Nanobody design against a Thermococcaceae endonuclease

Target endonuclease: MKVKTLTRELVTLATDLGLEAVPEYRTGDGTRIDVAVLKDGEKLLAIELENSYKWIRQRIVYNIVKASRAGFPELWIVYPFQAPSLGWIEEYAEELDVSISILKPEELKRALACF

Starting nanobody, numbered sequentially like the target: EVQLVESGGGLVQPGGSLRLSCAASGRDGIIFQEAWFRQAPGQEREFVAGINLVTGGTLYADSVRGRFTNSRDNSKNTLYLQMNSLRAEDTAVYYCAARGRYSRGISTDPDDFDYWGQGTLVTVSS

The predicted pose of the binder on its target:
């Protein structure tokens, strides 16, 4: 997965859709979201580009907490490998008011166009 | 909020055809799947046909496969259900539904769908 190329394509597509995509979005508690998507200042979507299968379930849990604390209602994990079974992690995301989706990189542009 | 409005229902003879439409409006929600469900009197709501807007994949209930075709006009933000070779058992209220959570497959569980239309009645009778 070519993170920098995909990030640039996301910014372009978001702009065409009337959205703002902010790479390396800095949260109020000092963490960073790979790409945040906003509209008229409203937080819509946090996107995390996960290029490694190692510890993916733990990294997803961390990303759910990060999105929730930053006030994003939607989290996309862009993940080039076979999506893991979430089990309790999905219920945990619901408890934190975060809707989670796991996408392959090739699905990301079409998914963003569903806005 | 996403708003769904169905149309095209009516009375038709067995063997006939109808085309249902579902117009979607509202820009506040993301939609990954769209589907048709139906509910006959005394029955629970059942899945009819679905489309995944990201993958383009489609799924049909066994009872309608080969007779119904689900399609979408993206320029009009409208979902269609072409129903051919209609039977008495197809009589039901047909509902358009939309799902805001992504998966690669197509959910058939009504509880997974976040937005629903009001329904349109299809009656197949002599």
């Amino acid at each position: 997965m070519k993170v920098k190329t995909l990030t640039r394509e996301l910014v372009t597509l978001a702009t065409d859709l009337g959205l703002e995509a902010v790479p390396e979005y800095r949260t109020g508690d000092g963490t960073r979201i790979d790409v945040a998507v906003l509209k008229d200042g409203e937080k819509l979507l946090a996107i995390e580009l996960e290029n490694s299968y190692k510890w993916i379930r733990q990294r997803i849990v961390y990303n759910i907490v990060k999105a929730s604390r930053a006030g994003f209602p939607e989290l996309w994990i862009v993940y080039p490998f076979q999506a893991p079974s979430l089990g309790w992690i999905e219920e945990y995301a619901e408890e934190l008011d975060v809707s989670i989706s796991i996408l392959k990189p090739e699905e990301l542009k079409r998914a963003l166009a569903c806005f | 909020e996403v708003q769904l409005v169905e149309s095209g229902g009516g009375l038709v003879q067995p063997g006939g055809s109808l085309r249902l439409s579902c117009a979607a409006s509202g820009r506040d929600g993301i939609i990954f799947q769209e589907a048709w469900f139906r509910q006959a009197p005394g029955q629970e709501r059942e899945f009819v046909a679905g489309i995944n807007l990201v993958t383009g994949g489609t799924l049909y209930a066994d009872s309608v496969r080969g007779r119904f075709t689900n399609s979408r006009d993206n320029s009009k933000n409208t979902l269609y259900l072409q129903m051919n070779s209609l039977r008495a058992e197809d009589t039901a209220v047909y509902y358009c539904a939309a799902r805001g959570r992504y998966s690669r497959g197509i959910s058939t569980d009504p509880d997974d769908f976040d937005y629903w239309g009001q329904g349109t009645l299809v009656t197949v009778s002599s």

All structures and binding effects here were predicted by computation, and none was measured.

Round 1. L53Y changed a CDR2 leucine whose backbone hydrogen-bonded to target R110. The predicted effect on binding was favorable, and the variant became the parent sequence. Y53 only grazed target R110 and C114, while binder R104 gained packing against target K104 and binder Y102 lost its packing against target E107. These contacts did not clearly explain the gain.

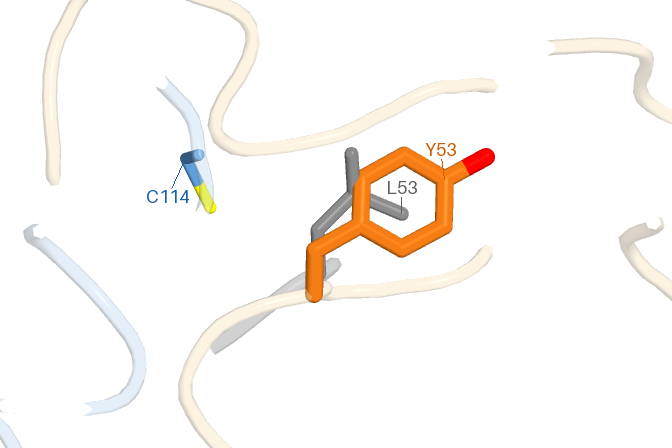
L53Y near target C114, with the old side chain gray, the new one orange and target residues blue. The close-ups each come from a single predicted structure, whose polar contacts are dashed; the description keeps to bonds found in a majority of the models.

Round 2. F32Y/V54I altered two hydrophobic contacts. In CDR1, F32 lay against target W76 and A111; in CDR2, V54 lay against target E107 and A111 and made a backbone hydrogen bond to R110. Predicted affinity fell sharply relative to the parent sequence. No reliable binding mode emerged. The added hydroxyl or methyl group may have crowded the surface around A111.

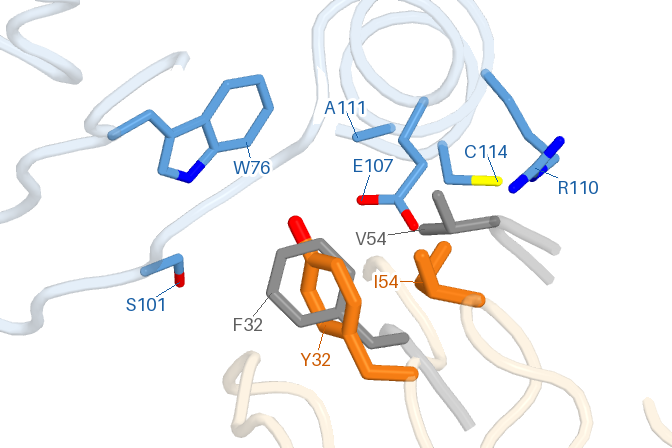
F32Y/V54I with target W76, E107, R110 and A111.

Round 3. Y53V/Y102V replaced two tyrosines. Y53 skimmed target R110 and C114, whereas Y102, in CDR3, rested on target S101, I102 and L103 and hydrogen-bonded to E107. The edits rendered the modelled binder far less sticky toward the target. Its position became uncertain. Valine lacks the reach and hydroxyl of Y102, a plausible cause, though Y53V may also have contributed.

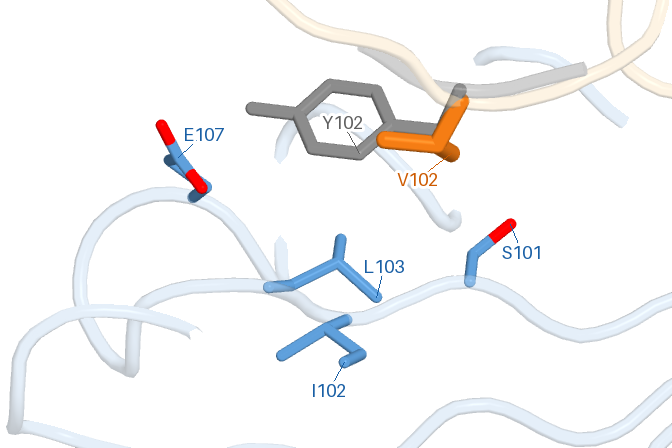
Y102V overlaid on the parent's pose, with target S101, I102, L103 and E107.

Round 4. I30P changed a CDR1 residue that packed against target C114 and F115. The variant gained predicted affinity and became the parent sequence. P30 kept both contacts and added target E74 and W76. Binder R27 and I31 formed hydrogen bonds to the backbone of target C114, and binder Y102 shifted its packing from target S101 to E107. Proline probably held the loop in a shape suited to the target's C-terminus.

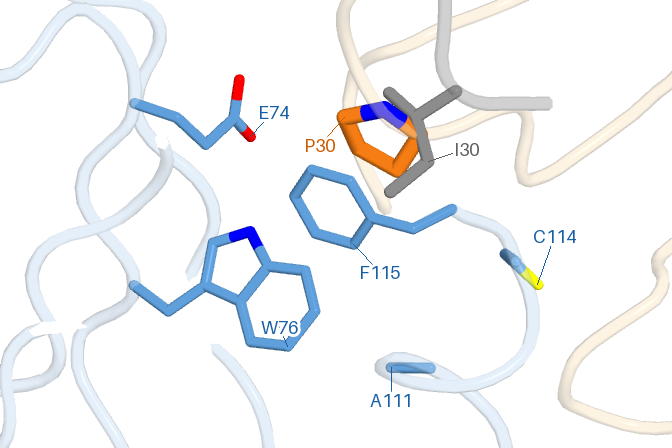
I30P with target E74, W76, C114 and F115.

Round 5. D28G/G29K edited CDR1, where D28 had no lasting target contact and G29 brushed target C114 and F115. The modelled interaction was reinforced, and both edits were carried forward. G28 lightly touched target L44 and F115, K29 did the same at target P73, C114 and F115, and binder R104 lost packing against target E107. A more positive loop may have suited nearby target E74, but such faint contacts left the cause open.

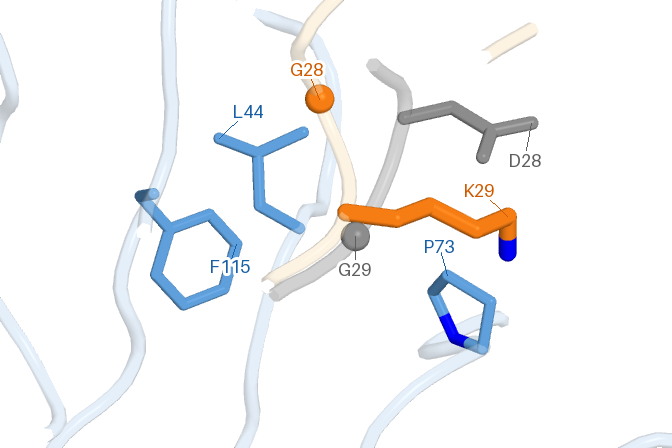
D28G/G29K with target L44, P73 and F115.

Round 6. R27Y/K29Y replaced two basic CDR1 residues. R27 packed against target F115 and hydrogen-bonded to the backbones of C114 and F115, while K29 lay loosely by target P73, C114 and F115. The resulting binder was predicted to grip the target much less firmly than the parent sequence. It had no dependable pose. Losing arginine's hydrogen-bond donors, or the two positive charges, could have been responsible.

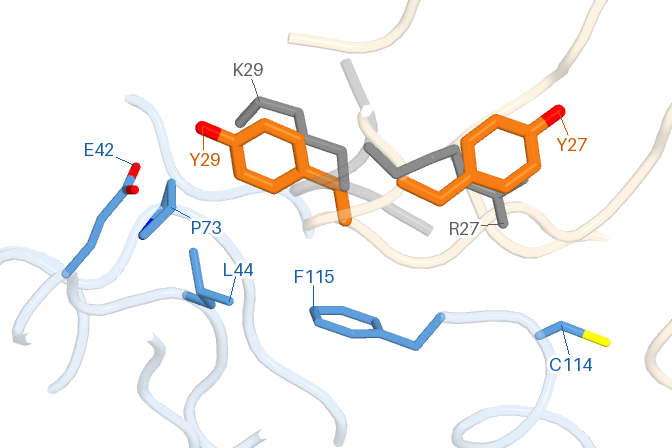
R27Y/K29Y with target E42, L44, P73, C114 and F115.

Round 7. V54Q/R101H changed the valine against target E107 and A111 and the CDR3 arginine that formed a salt bridge with target E90. The predicted effect was strongly unfavorable. The binder could not be placed with confidence. Glutamine put a polar group at a hydrophobic contact, and histidine is shorter than arginine and mostly neutral, so either edit could have done the damage.

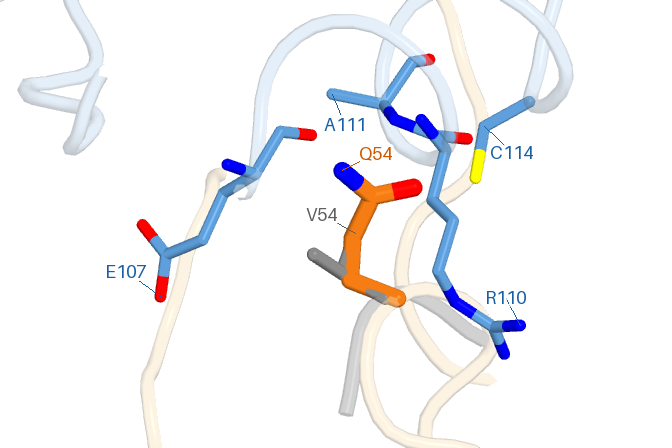
V54Q overlaid on the parent's pose, with target E107, R110, A111 and C114.

Round 8. K29L/R101P replaced the lysine near target P73, C114 and F115 and the arginine paired with target E90. Computed affinity dropped steeply against the parent sequence. Again no binding mode was convincing. Proline cannot form a salt bridge and may have distorted CDR3, although its effect was not separated from that of K29L.

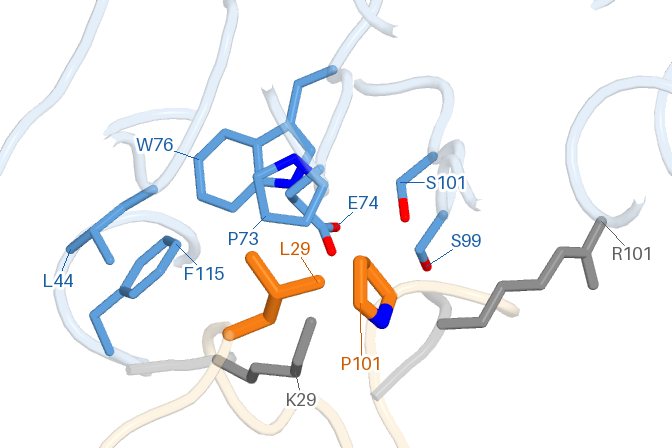
K29L/R101P overlaid on the parent's pose, with target L44, P73, E74, S99 and F115.

Round 9. G56D/G100T gave side chains to two glycines: G56 in CDR2, just touching target R110, and G100 in CDR3, just touching target E74 and S99. The pair made the binder stickier in the prediction and entered the parent sequence. D56 formed a salt bridge with R110, while T100 only grazed E74. The charge pair may have helped, as may stiffer loops, but neither edit was tested alone.

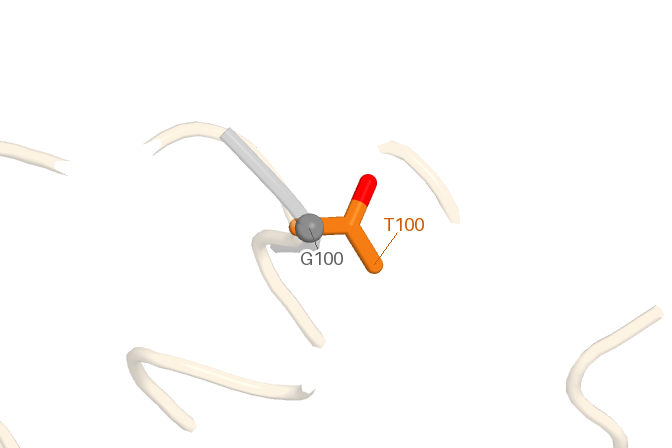
G100T, with no target residue close enough to be drawn.

Round 10. F32W/D56E enlarged the ring against target W76, A111 and C114 and lengthened the acid paired with target R110. The variant lost a great deal of predicted affinity. W32 reached target L103 but left C114, and E56 touched R110 without a salt bridge. Binder Y53 and Y102 lost their backbone hydrogen bonds to target R110 and S101, respectively. The larger ring may have displaced the neighboring loops, though D56E could share the blame.

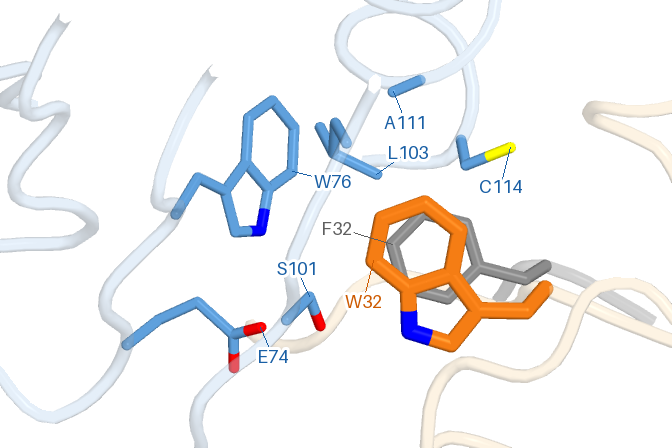
F32W with target W76, L103, A111 and C114.

Round 11. T100R changed a CDR3 threonine in marginal contact with target E74. The modelled interaction was severely undermined. R100 skimmed target E94 and S99 without forming a salt bridge, and binder Y102 lost its backbone hydrogen bond to target S101. The long side chain probably shifted CDR3 away from that target strand.

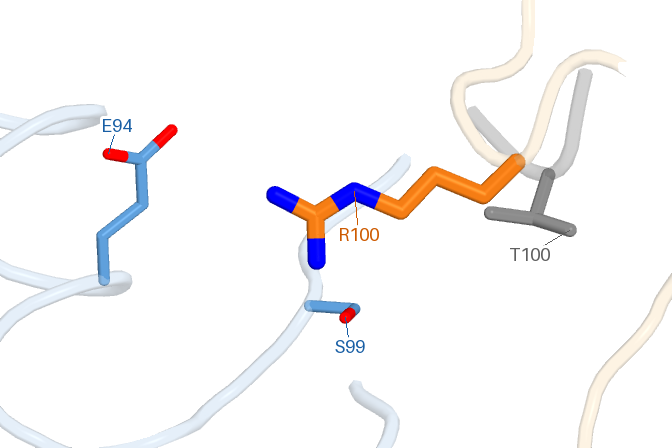
T100R with target E94 and S99.

Round 12. R27K/F32I altered the arginine bonded to the backbones of target C114 and F115 and the ring against target W76, A111 and C114. The predicted grip was far weaker than that of the parent sequence. K27 merely brushed F115, and I32 retained only C114. Binder P30 lost target E74, and binder V54 lost its hydrogen bond to target R110. Keeping charge and hydrophobicity apparently could not replace the branched donor group of arginine, the flat ring of phenylalanine, or both.

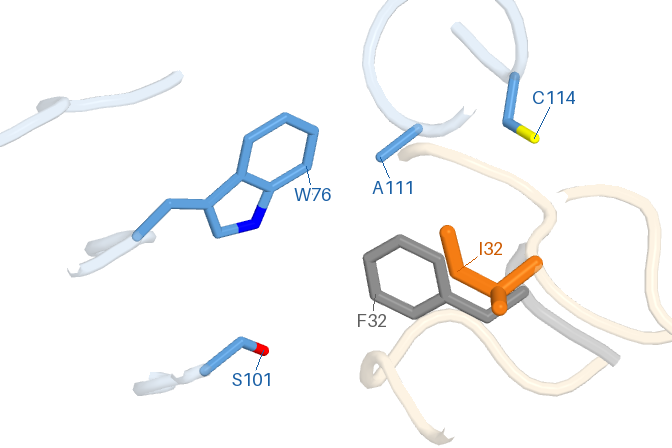
F32I with target W76, S101, A111 and C114.

Round 13. Y53E replaced the CDR2 tyrosine, whose backbone by then hydrogen-bonded to target R110. The computed effect was unfavorable. E53 kept that bond but made no salt bridge, and binder V54 lost its own backbone bond to R110. The aromatic ring may have helped position the loop in a way glutamate could not.

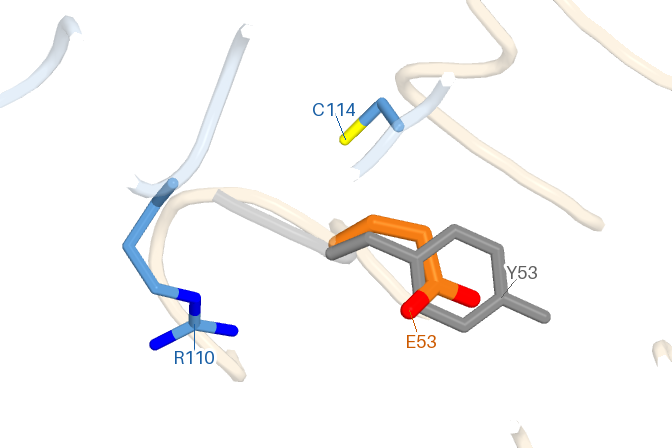
Y53E with target R110 and C114.

Round 14. D56Y replaced the CDR2 aspartate that formed a salt bridge with target R110. Predicted affinity stayed about level, and the parent sequence was retained. Y56 packed against R110, while binder Y53 lost its backbone hydrogen bond there. Ring packing seemed to compensate, suggesting that the salt bridge was not essential.

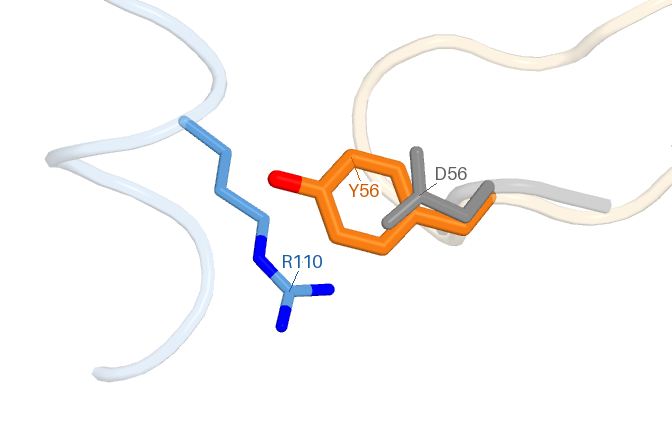
D56Y with target R110.

Round 15. F32Y/Y53R changed the ring against target W76, A111 and C114 and the tyrosine whose backbone bonded to target R110. The modelled binder became much less sticky. Y32 hydrogen-bonded to target E74 and W76 but packed only against C114, as did R53. Binder R27 traded its bonds to target C114 and F115 for a salt bridge with target E42, and binder P30 lost target W76. New polar contacts may have pulled CDR1 out of place, though R53 near target R110 could also have hurt.

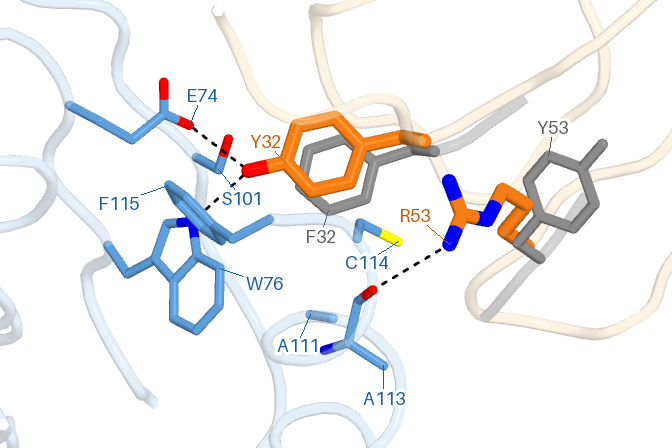
F32Y/Y53R with target E74, W76, A111, C114 and F115.

Round 16. K29W/P30F replaced the lysine then hydrogen-bonded to target S99 and the proline against target E74, W76, C114 and F115. The variant lost predicted affinity. W29 packed against target L44 and E74, and F30 exchanged E74 for target L112. However, binder V54 and Y102 lost their backbone hydrogen bonds to target R110 and S101, respectively. The added bulk, or the loss of proline's rigidity, may have unseated the other loops.

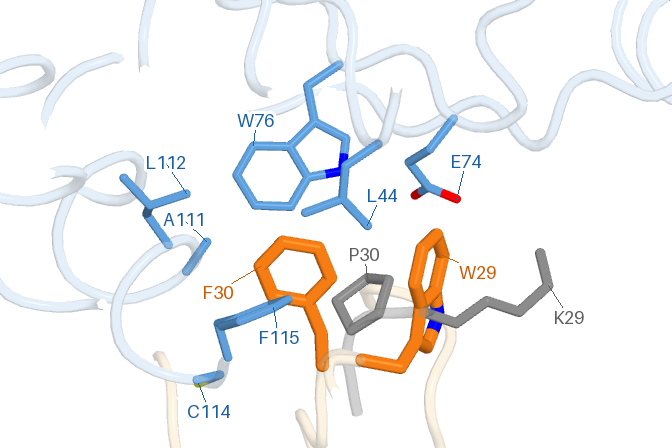
K29W/P30F with target L44, E74, W76, L112, C114 and F115.

The best design came from round 9 and carried D28G/G29K/I30P/L53Y/G56D/G100T. It had a confidently modelled interface and was predicted to bind far better than the starting nanobody.

Final sequence: EVQLVESGGGLVQPGGSLRLSCAASGRGKPIFQEAWFRQAPGQEREFVAGINYVTDGTLYADSVRGRFTNSRDNSKNTLYLQMNSLRAEDTAVYYCAARTRYSRGISTDPDDFDYWGQGTLVTVSS

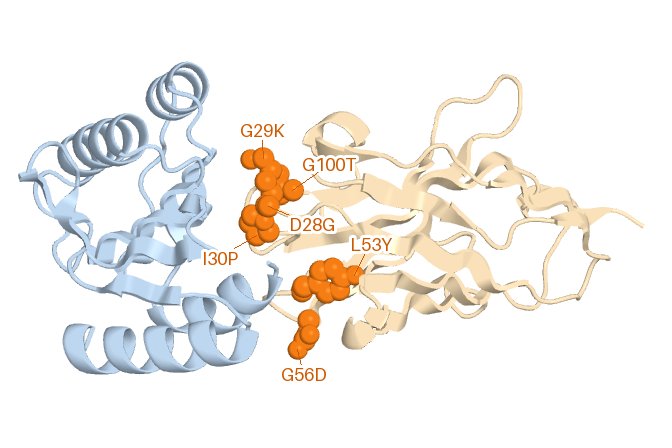
The final complex, with the target pale blue, the binder pale orange and side chains that differ from the start as orange spheres.

The predictions favored a close hydrophobic fit on target W76, A111, C114 and F115, supplied by proline at binder position 30, phenylalanine at 32 and valine at 54. Backbone hydrogen bonds framed this patch: binder R27 and I31 engaged the target's C-terminal backbone, binder Y53 and V54 engaged target R110, and binder Y102 engaged target S101. Around it, the favored design paired binder R101 with target E90, and binder Y102 and R104 with target E107. Tyrosine was preferred at binder position 53, while position 56 accepted aspartate or tyrosine against target R110.

The predictions argued against arginine at binder position 100 and glutamate at 53. Every variant that replaced binder R27, F32, V54, R101 or Y102 also fared much worse, even with conservative substitutions, although each carried a second edit. They favored keeping those residues and avoiding extra bulk or polar contacts that came at the expense of the backbone hydrogen bonds.